# Substitutions in a nanobody against a Pedobacter MmcQ-like protein

The nanobody covers a mostly helical surface of an MmcQ-like protein from Pedobacter. One helix lies near the target's N-terminus and leads into a loop, while another comes from near the C-terminus. Together they present aromatic and aliphatic side chains interspersed with polar and acidic ones.

Target sequence: MITAAWIESVCLDFEGVTEHPHFDKKAFKFKNRIFATLDFERGKLSIKLSEIDQSVFCDFQPEKIYRANGAWGKQGWTIFAFNTLKSAMLIDALTLGYVMISQNKNKLS

Starting nanobody: QVQLVETGGGLVQPGGSLRLSCTASGFTVSKRAMTWYRQAPGKQRELVAVIFARDGSTNYTDSVRGRFTISRDNTKNMVYLQMNSLKPEDTAVYYCNVIGNLSWGQGTQVTVSS

All structures and binding effects described here are computed, and none is measured. Numbering runs sequentially along each chain and follows no antibody convention.

In the starting model, the binder's CDR1 places A33 against target D13 and forms a salt bridge from R32 to target E15. CDR2 follows the N-terminal helix: F52 covers target W6, S9 and V10, the A53 backbone hydrogen-bonds to D13, and R54 rests on L12. Framework residue L47 meets target A88 and I91. From CDR3, I99 reaches target F14 and I91, and L102 touches target V99.

## 1. N59F

The CDR2 substitution N59F is predicted to strengthen binding over the starting design. Asparagine only grazes target W6, whereas phenylalanine lies against both W6 and S87. The ring plausibly buries more surface in this setting, and the mutant becomes the running best.

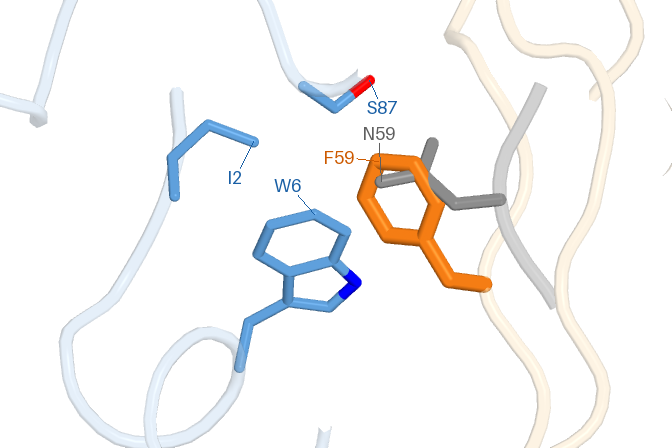
N59F is shown with the old side chain in gray, the new one in orange, and target I2, W6 and S87 in blue. Throughout, dashed lines are the polar contacts of just the one model drawn; a bond that most other predictions lack is treated as absent in the text.

## 2. G100A

With G100A in CDR3, predicted affinity falls sharply. Glycine skims target F14, T95, V99 and L108, while alanine presses against F14 and Y98. Elsewhere, binder R32 loses its salt bridge and packing with target E15, and binder I99 leaves target I91. Even a methyl group may be enough to unsettle the neighboring loops, and glycine stays.

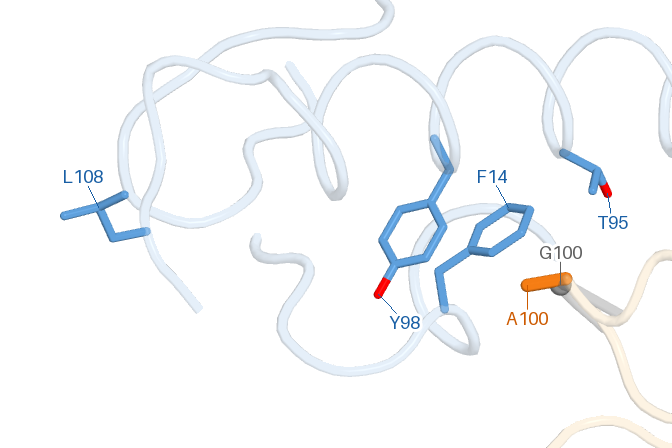
G100A is shown with target F14, T95, Y98 and L108.

## 3. F27I

Predicted binding is essentially unchanged by F27I in CDR1. Neither side chain holds a lasting contact with the target, which fits the neutral result. The substitution is not carried forward.

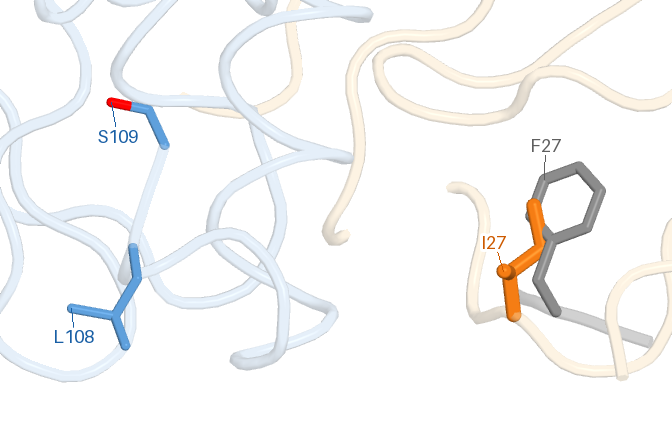
F27I is shown with target L108 and S109.

## 4. R32N

R32N, also in CDR1, is predicted to weaken binding. Asparagine hydrogen-bonds to the backbone of target S109 but gives up arginine's packing and salt bridge with E15. A short, neutral amide seems a poor replacement for a long cation beside this acidic loop, so R32 is retained.

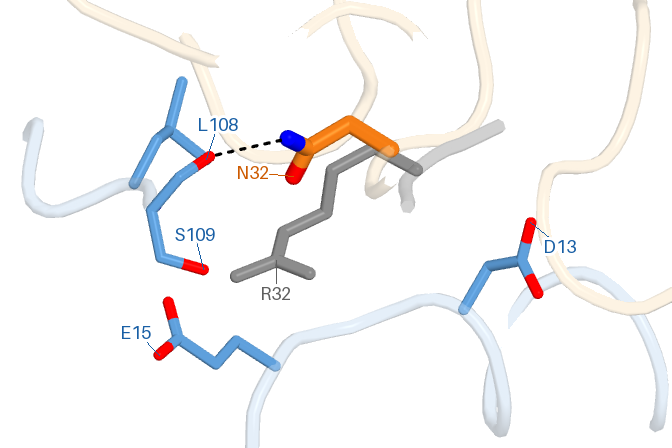
R32N is shown with target D13, E15, L108 and S109.

## 5. F52R

F52R in CDR2 brings a large predicted loss and is dropped. Phenylalanine covers target W6, S9 and V10, but the mutant cannot be placed reliably, so its contacts are unknown. One likely cost is burying a charge against a partly hydrophobic helix face.

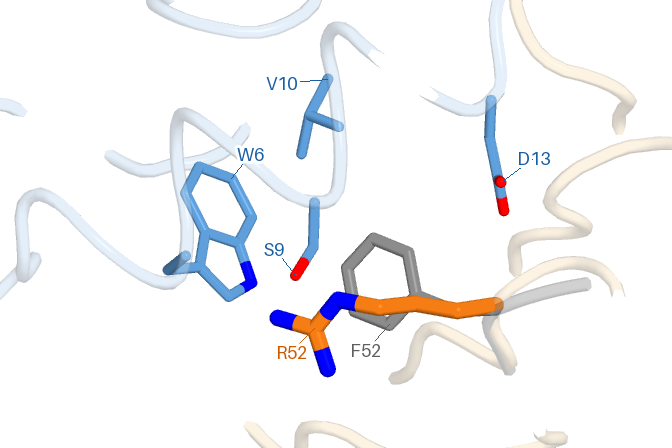
F52R, overlaid on the earlier design's pose, is shown with target W6, S9, V10 and D13.

## 6. L102Q

Predicted binding is reduced by L102Q in CDR3. Leucine spans target T95, L96 and V99, whereas glutamine keeps only V99, and the binder's framework Y37 also loses touch with target A88. This largely nonpolar patch probably suits leucine better than an amide, and leucine remains.

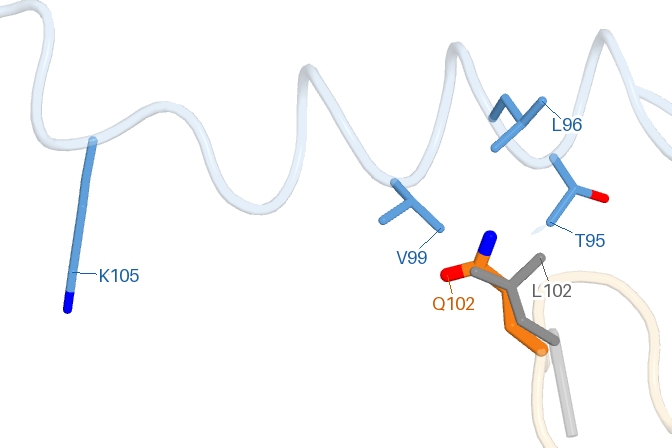
L102Q is shown with target T95, L96, V99 and K105.

## 7. R32P and F59L

The mutant combining R32P and F59L is far inferior by the score. Proline forfeits the salt bridge to target E15 and merely brushes D13, while leucine keeps target W6 but loses S87. The binder shifts: its F52 leaves target W6 and S9, and its Y37 trades contact with target A88 for a hydrogen bond to D92. Proline may distort CDR1, but the effects of the two substitutions cannot be separated. Neither is kept.

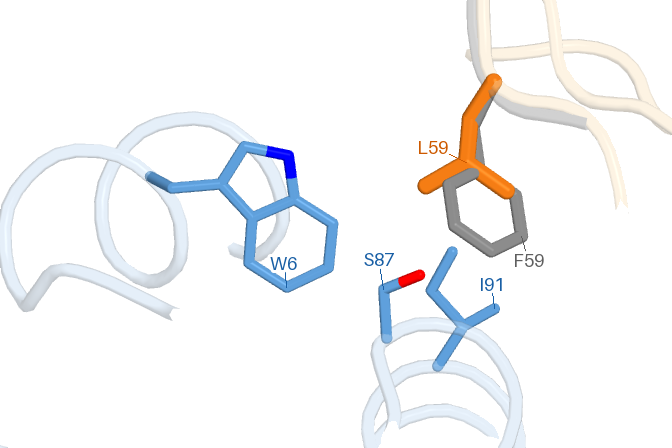
F59L is shown with target W6, S87 and I91, with the old binder overlaid on the new pose.

## 8. F59N and I99V

Together, F59N and I99V are predicted to weaken binding greatly. In the running best, F59 contacts target W6 and S87, and I99 contacts target F14 and I91. The mutant has no dependable pose. Trimming hydrophobic surface at both sites could explain the loss, though each one's share is unknown, and the running best stands.

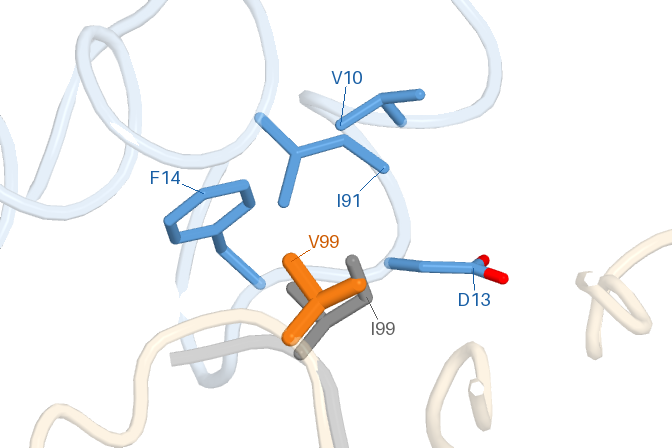
I99V is shown with target V10, D13, F14 and I91.

## 9. T28S and F52V

Predicted affinity rises with T28S and F52V. Position 28 in CDR1 makes no persistent target contact before or after. Valine at 52 keeps target W6 and S9 but lets go of V10. Binder R54 gains contact with target S9, binder Y37 exchanges target A88 for a hydrogen bond to D92, and binder L102 loses target T95.

A smaller nonpolar residue may let CDR2 settle differently against the helix, although F52V is not tested alone. Both substitutions join N59F in the running best.

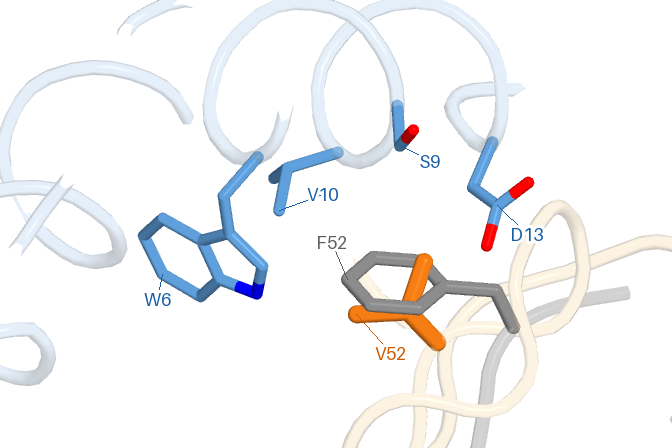
F52V is shown with target W6, S9, V10 and D13.

## 10. G100H

G100H produces a large predicted loss. Glycine lies lightly against target F14, T95, Y98 and V99, and with histidine the model finds no convincing placement for the binder. There is probably too little room for a ring, so glycine is kept.

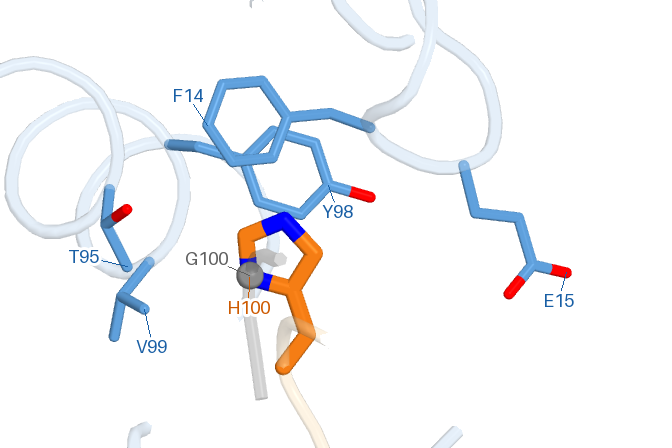
G100H is shown with target F14, E15, T95, Y98 and V99.

## 11. R54W and I99M

With R54W and I99M, predicted binding is greatly reduced. Binder R54 lies along target S9 and L12, hydrogen-bonds to the L12 backbone, and uses its own backbone to bond to D13. Binder I99 sits against target D13 and F14. The mutant's pose is uncertain, so contacts cannot show whether the bulky indole or the flexible methionine matters more. Both are discarded.

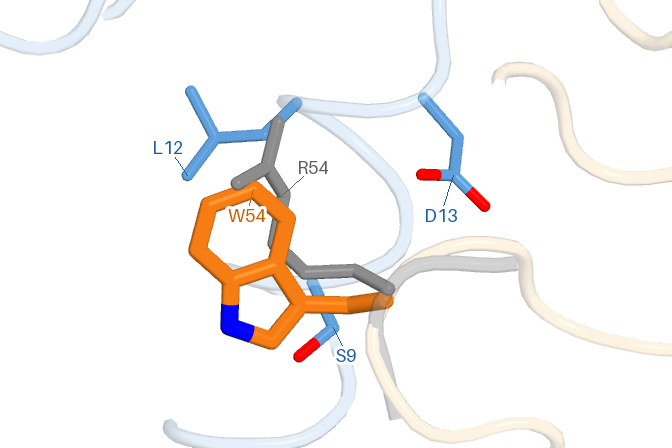
R54W, overlaid on the earlier design's pose, is shown with target S9, L12 and D13.

## 12. F59N

Predicted binding is improved by F59N, which restores the starting residue. Phenylalanine touches target I2, W6 and S87, while asparagine touches only S87. Binder D55 gains contact with target S9, and binder V52 loses target W6.

The contacts alone do not explain the gain. The opposite substitution was favored in mutant 1, so the preference at 59 appears to depend on the surrounding sequence, which now includes S28 and V52. This mutant becomes the running best.

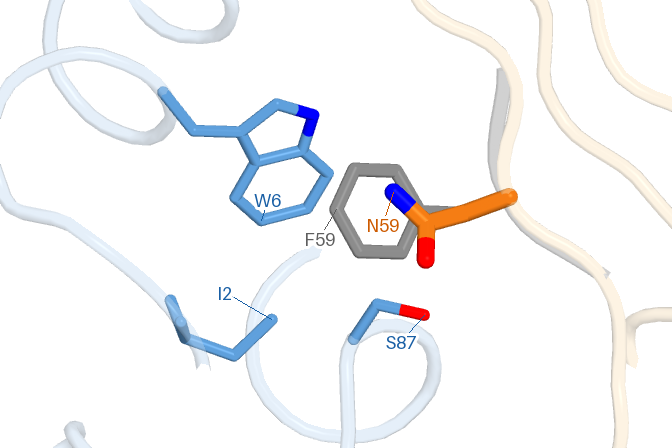
F59N is shown with target I2, W6 and S87.

## 13. V52H

Predicted affinity falls steeply with V52H. Valine rests against target S9, whereas the histidine mutant has no trustworthy pose. Size alone is an unlikely cause, since phenylalanine was accommodated earlier, and polarity fits the pattern better. Valine stays.

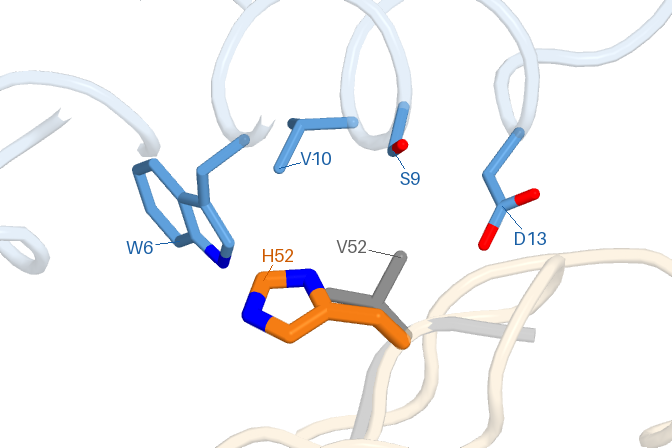
V52H, overlaid on the earlier design's pose, is shown with target W6, S9, V10 and D13.

## 14. R54V and I99W

Pairing R54V with I99W gives a mutant far inferior by the score. In the running best, R54 engages target S9, L12 and D13, and I99 meets D13 and F14. No reliable arrangement emerges for the mutant. Valine may lack reach and tryptophan may crowd the interface, but neither effect is isolated, and the pair is set aside.

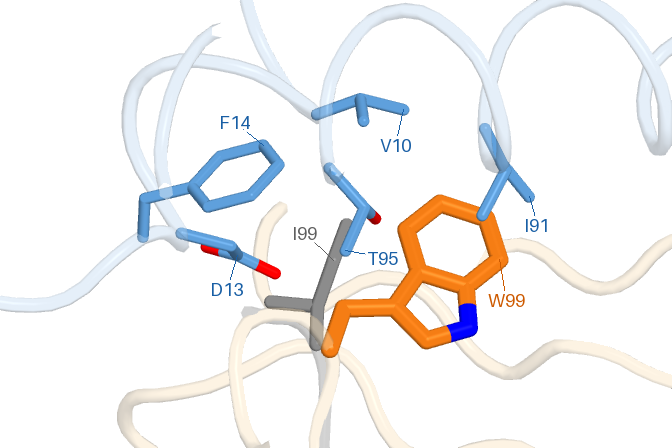
I99W, overlaid on the earlier design's pose, is shown with target V10, D13, F14, I91 and T95.

## 15. G100S

G100S is predicted to weaken binding severely and is not kept. Like alanine, serine turns glycine's glancing contacts into firmer ones with target F14 and Y98. Meanwhile, binder R32 loses a hydrogen bond to the target D13 backbone, and binder V50 leaves target I91. A side chain here again seems to gain local contact at the expense of the wider fit.

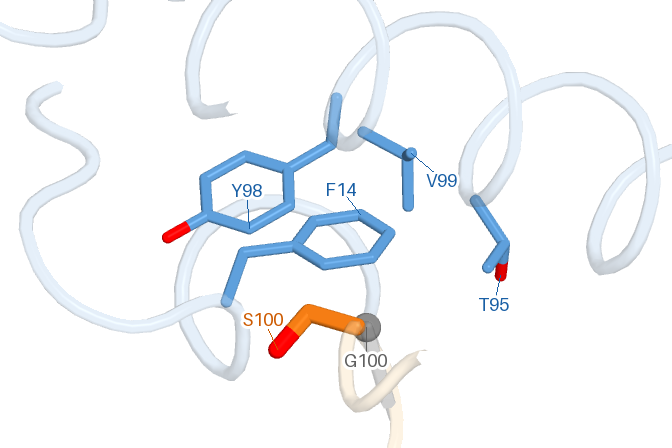
G100S is shown with target F14, T95, Y98 and V99.

## 16. R54A

R54A alone causes a large predicted loss. Arginine stretches over target S9 and L12 while its backbone bonds to D13, and with alanine the binder's placement becomes uncertain. The long side chain probably helps seat CDR2, and its charge may suit the nearby acidic residues. R54 is retained.

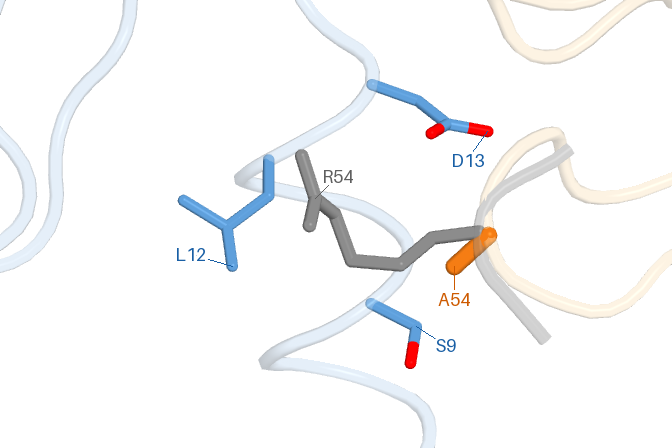
R54A, overlaid on the earlier design's pose, is shown with target S9, L12 and D13.

## 17. V52D and L102Q

Predicted binding is sharply reduced by V52D with L102Q. Binder V52 and L102 contact target S9 and V99, respectively, and the mutant yields no credible pose. Aspartate could be costly to bury near target D13, but L102Q was already unfavorable alone, so both may contribute. Neither is adopted.

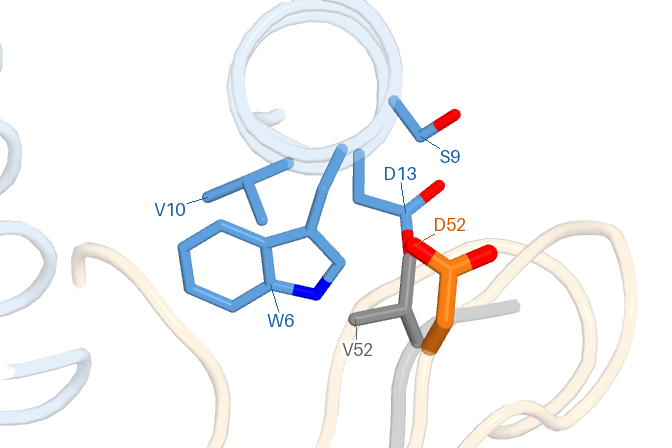
V52D, overlaid on the earlier design's pose, is shown with target W6, S9, V10 and D13.

## The best design

Mutant 12 is the best overall, with predicted binding far stronger than at the start and a confidently modelled interface. It differs from the starting nanobody only by T28S and F52V.

Final nanobody: QVQLVETGGGLVQPGGSLRLSCTASGFSVSKRAMTWYRQAPGKQRELVAVIVARDGSTNYTDSVRGRFTISRDNTKNMVYLQMNSLKPEDTAVYYCNVIGNLSWGQGTQVTVSS

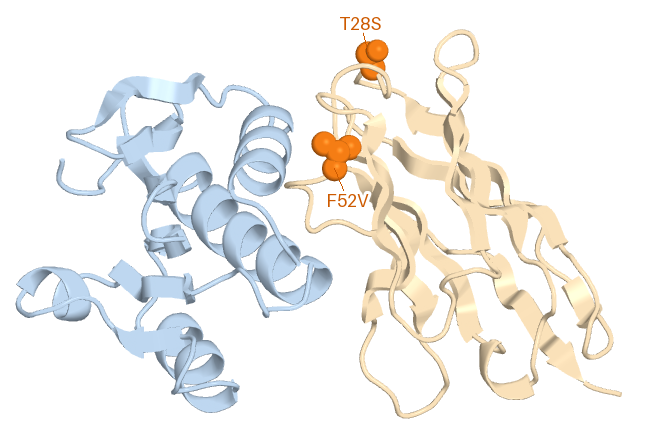
The final complex is shown with the target in pale blue, the binder in pale orange, and the side chains that differ from the start as orange spheres.

## What this target wants from a binder

The predictions favor an interface built around target D13, which hydrogen-bonds to the backbones of binder A33, A53 and R54. Around it, binder S57 hydrogen-bonds to target W6, binder Y37 does so to target D92, and binder D62 forms a salt bridge with target K86. Binder L47 and V50 add nonpolar contact with target A88 and I91. These surrounding contacts are modelled but untested by substitution.

Among the binder positions varied, the predictions favor arginine at 32 beside target D13 to E15, and arginine at 54 along target S9 and L12. They prefer nonpolar residues at 52 and 102, valine and leucine in the best design, and glycine at 100, where even small side chains bring large predicted losses. Isoleucine is the cautious choice at 99, though it is only ever replaced alongside another substitution.

The changes to avoid, by these predictions, are polar or charged residues at 52, glutamine at 102, shortening either arginine, and adding a side chain at 100. Position 59 depends on context and is worth revisiting whenever its neighbors change.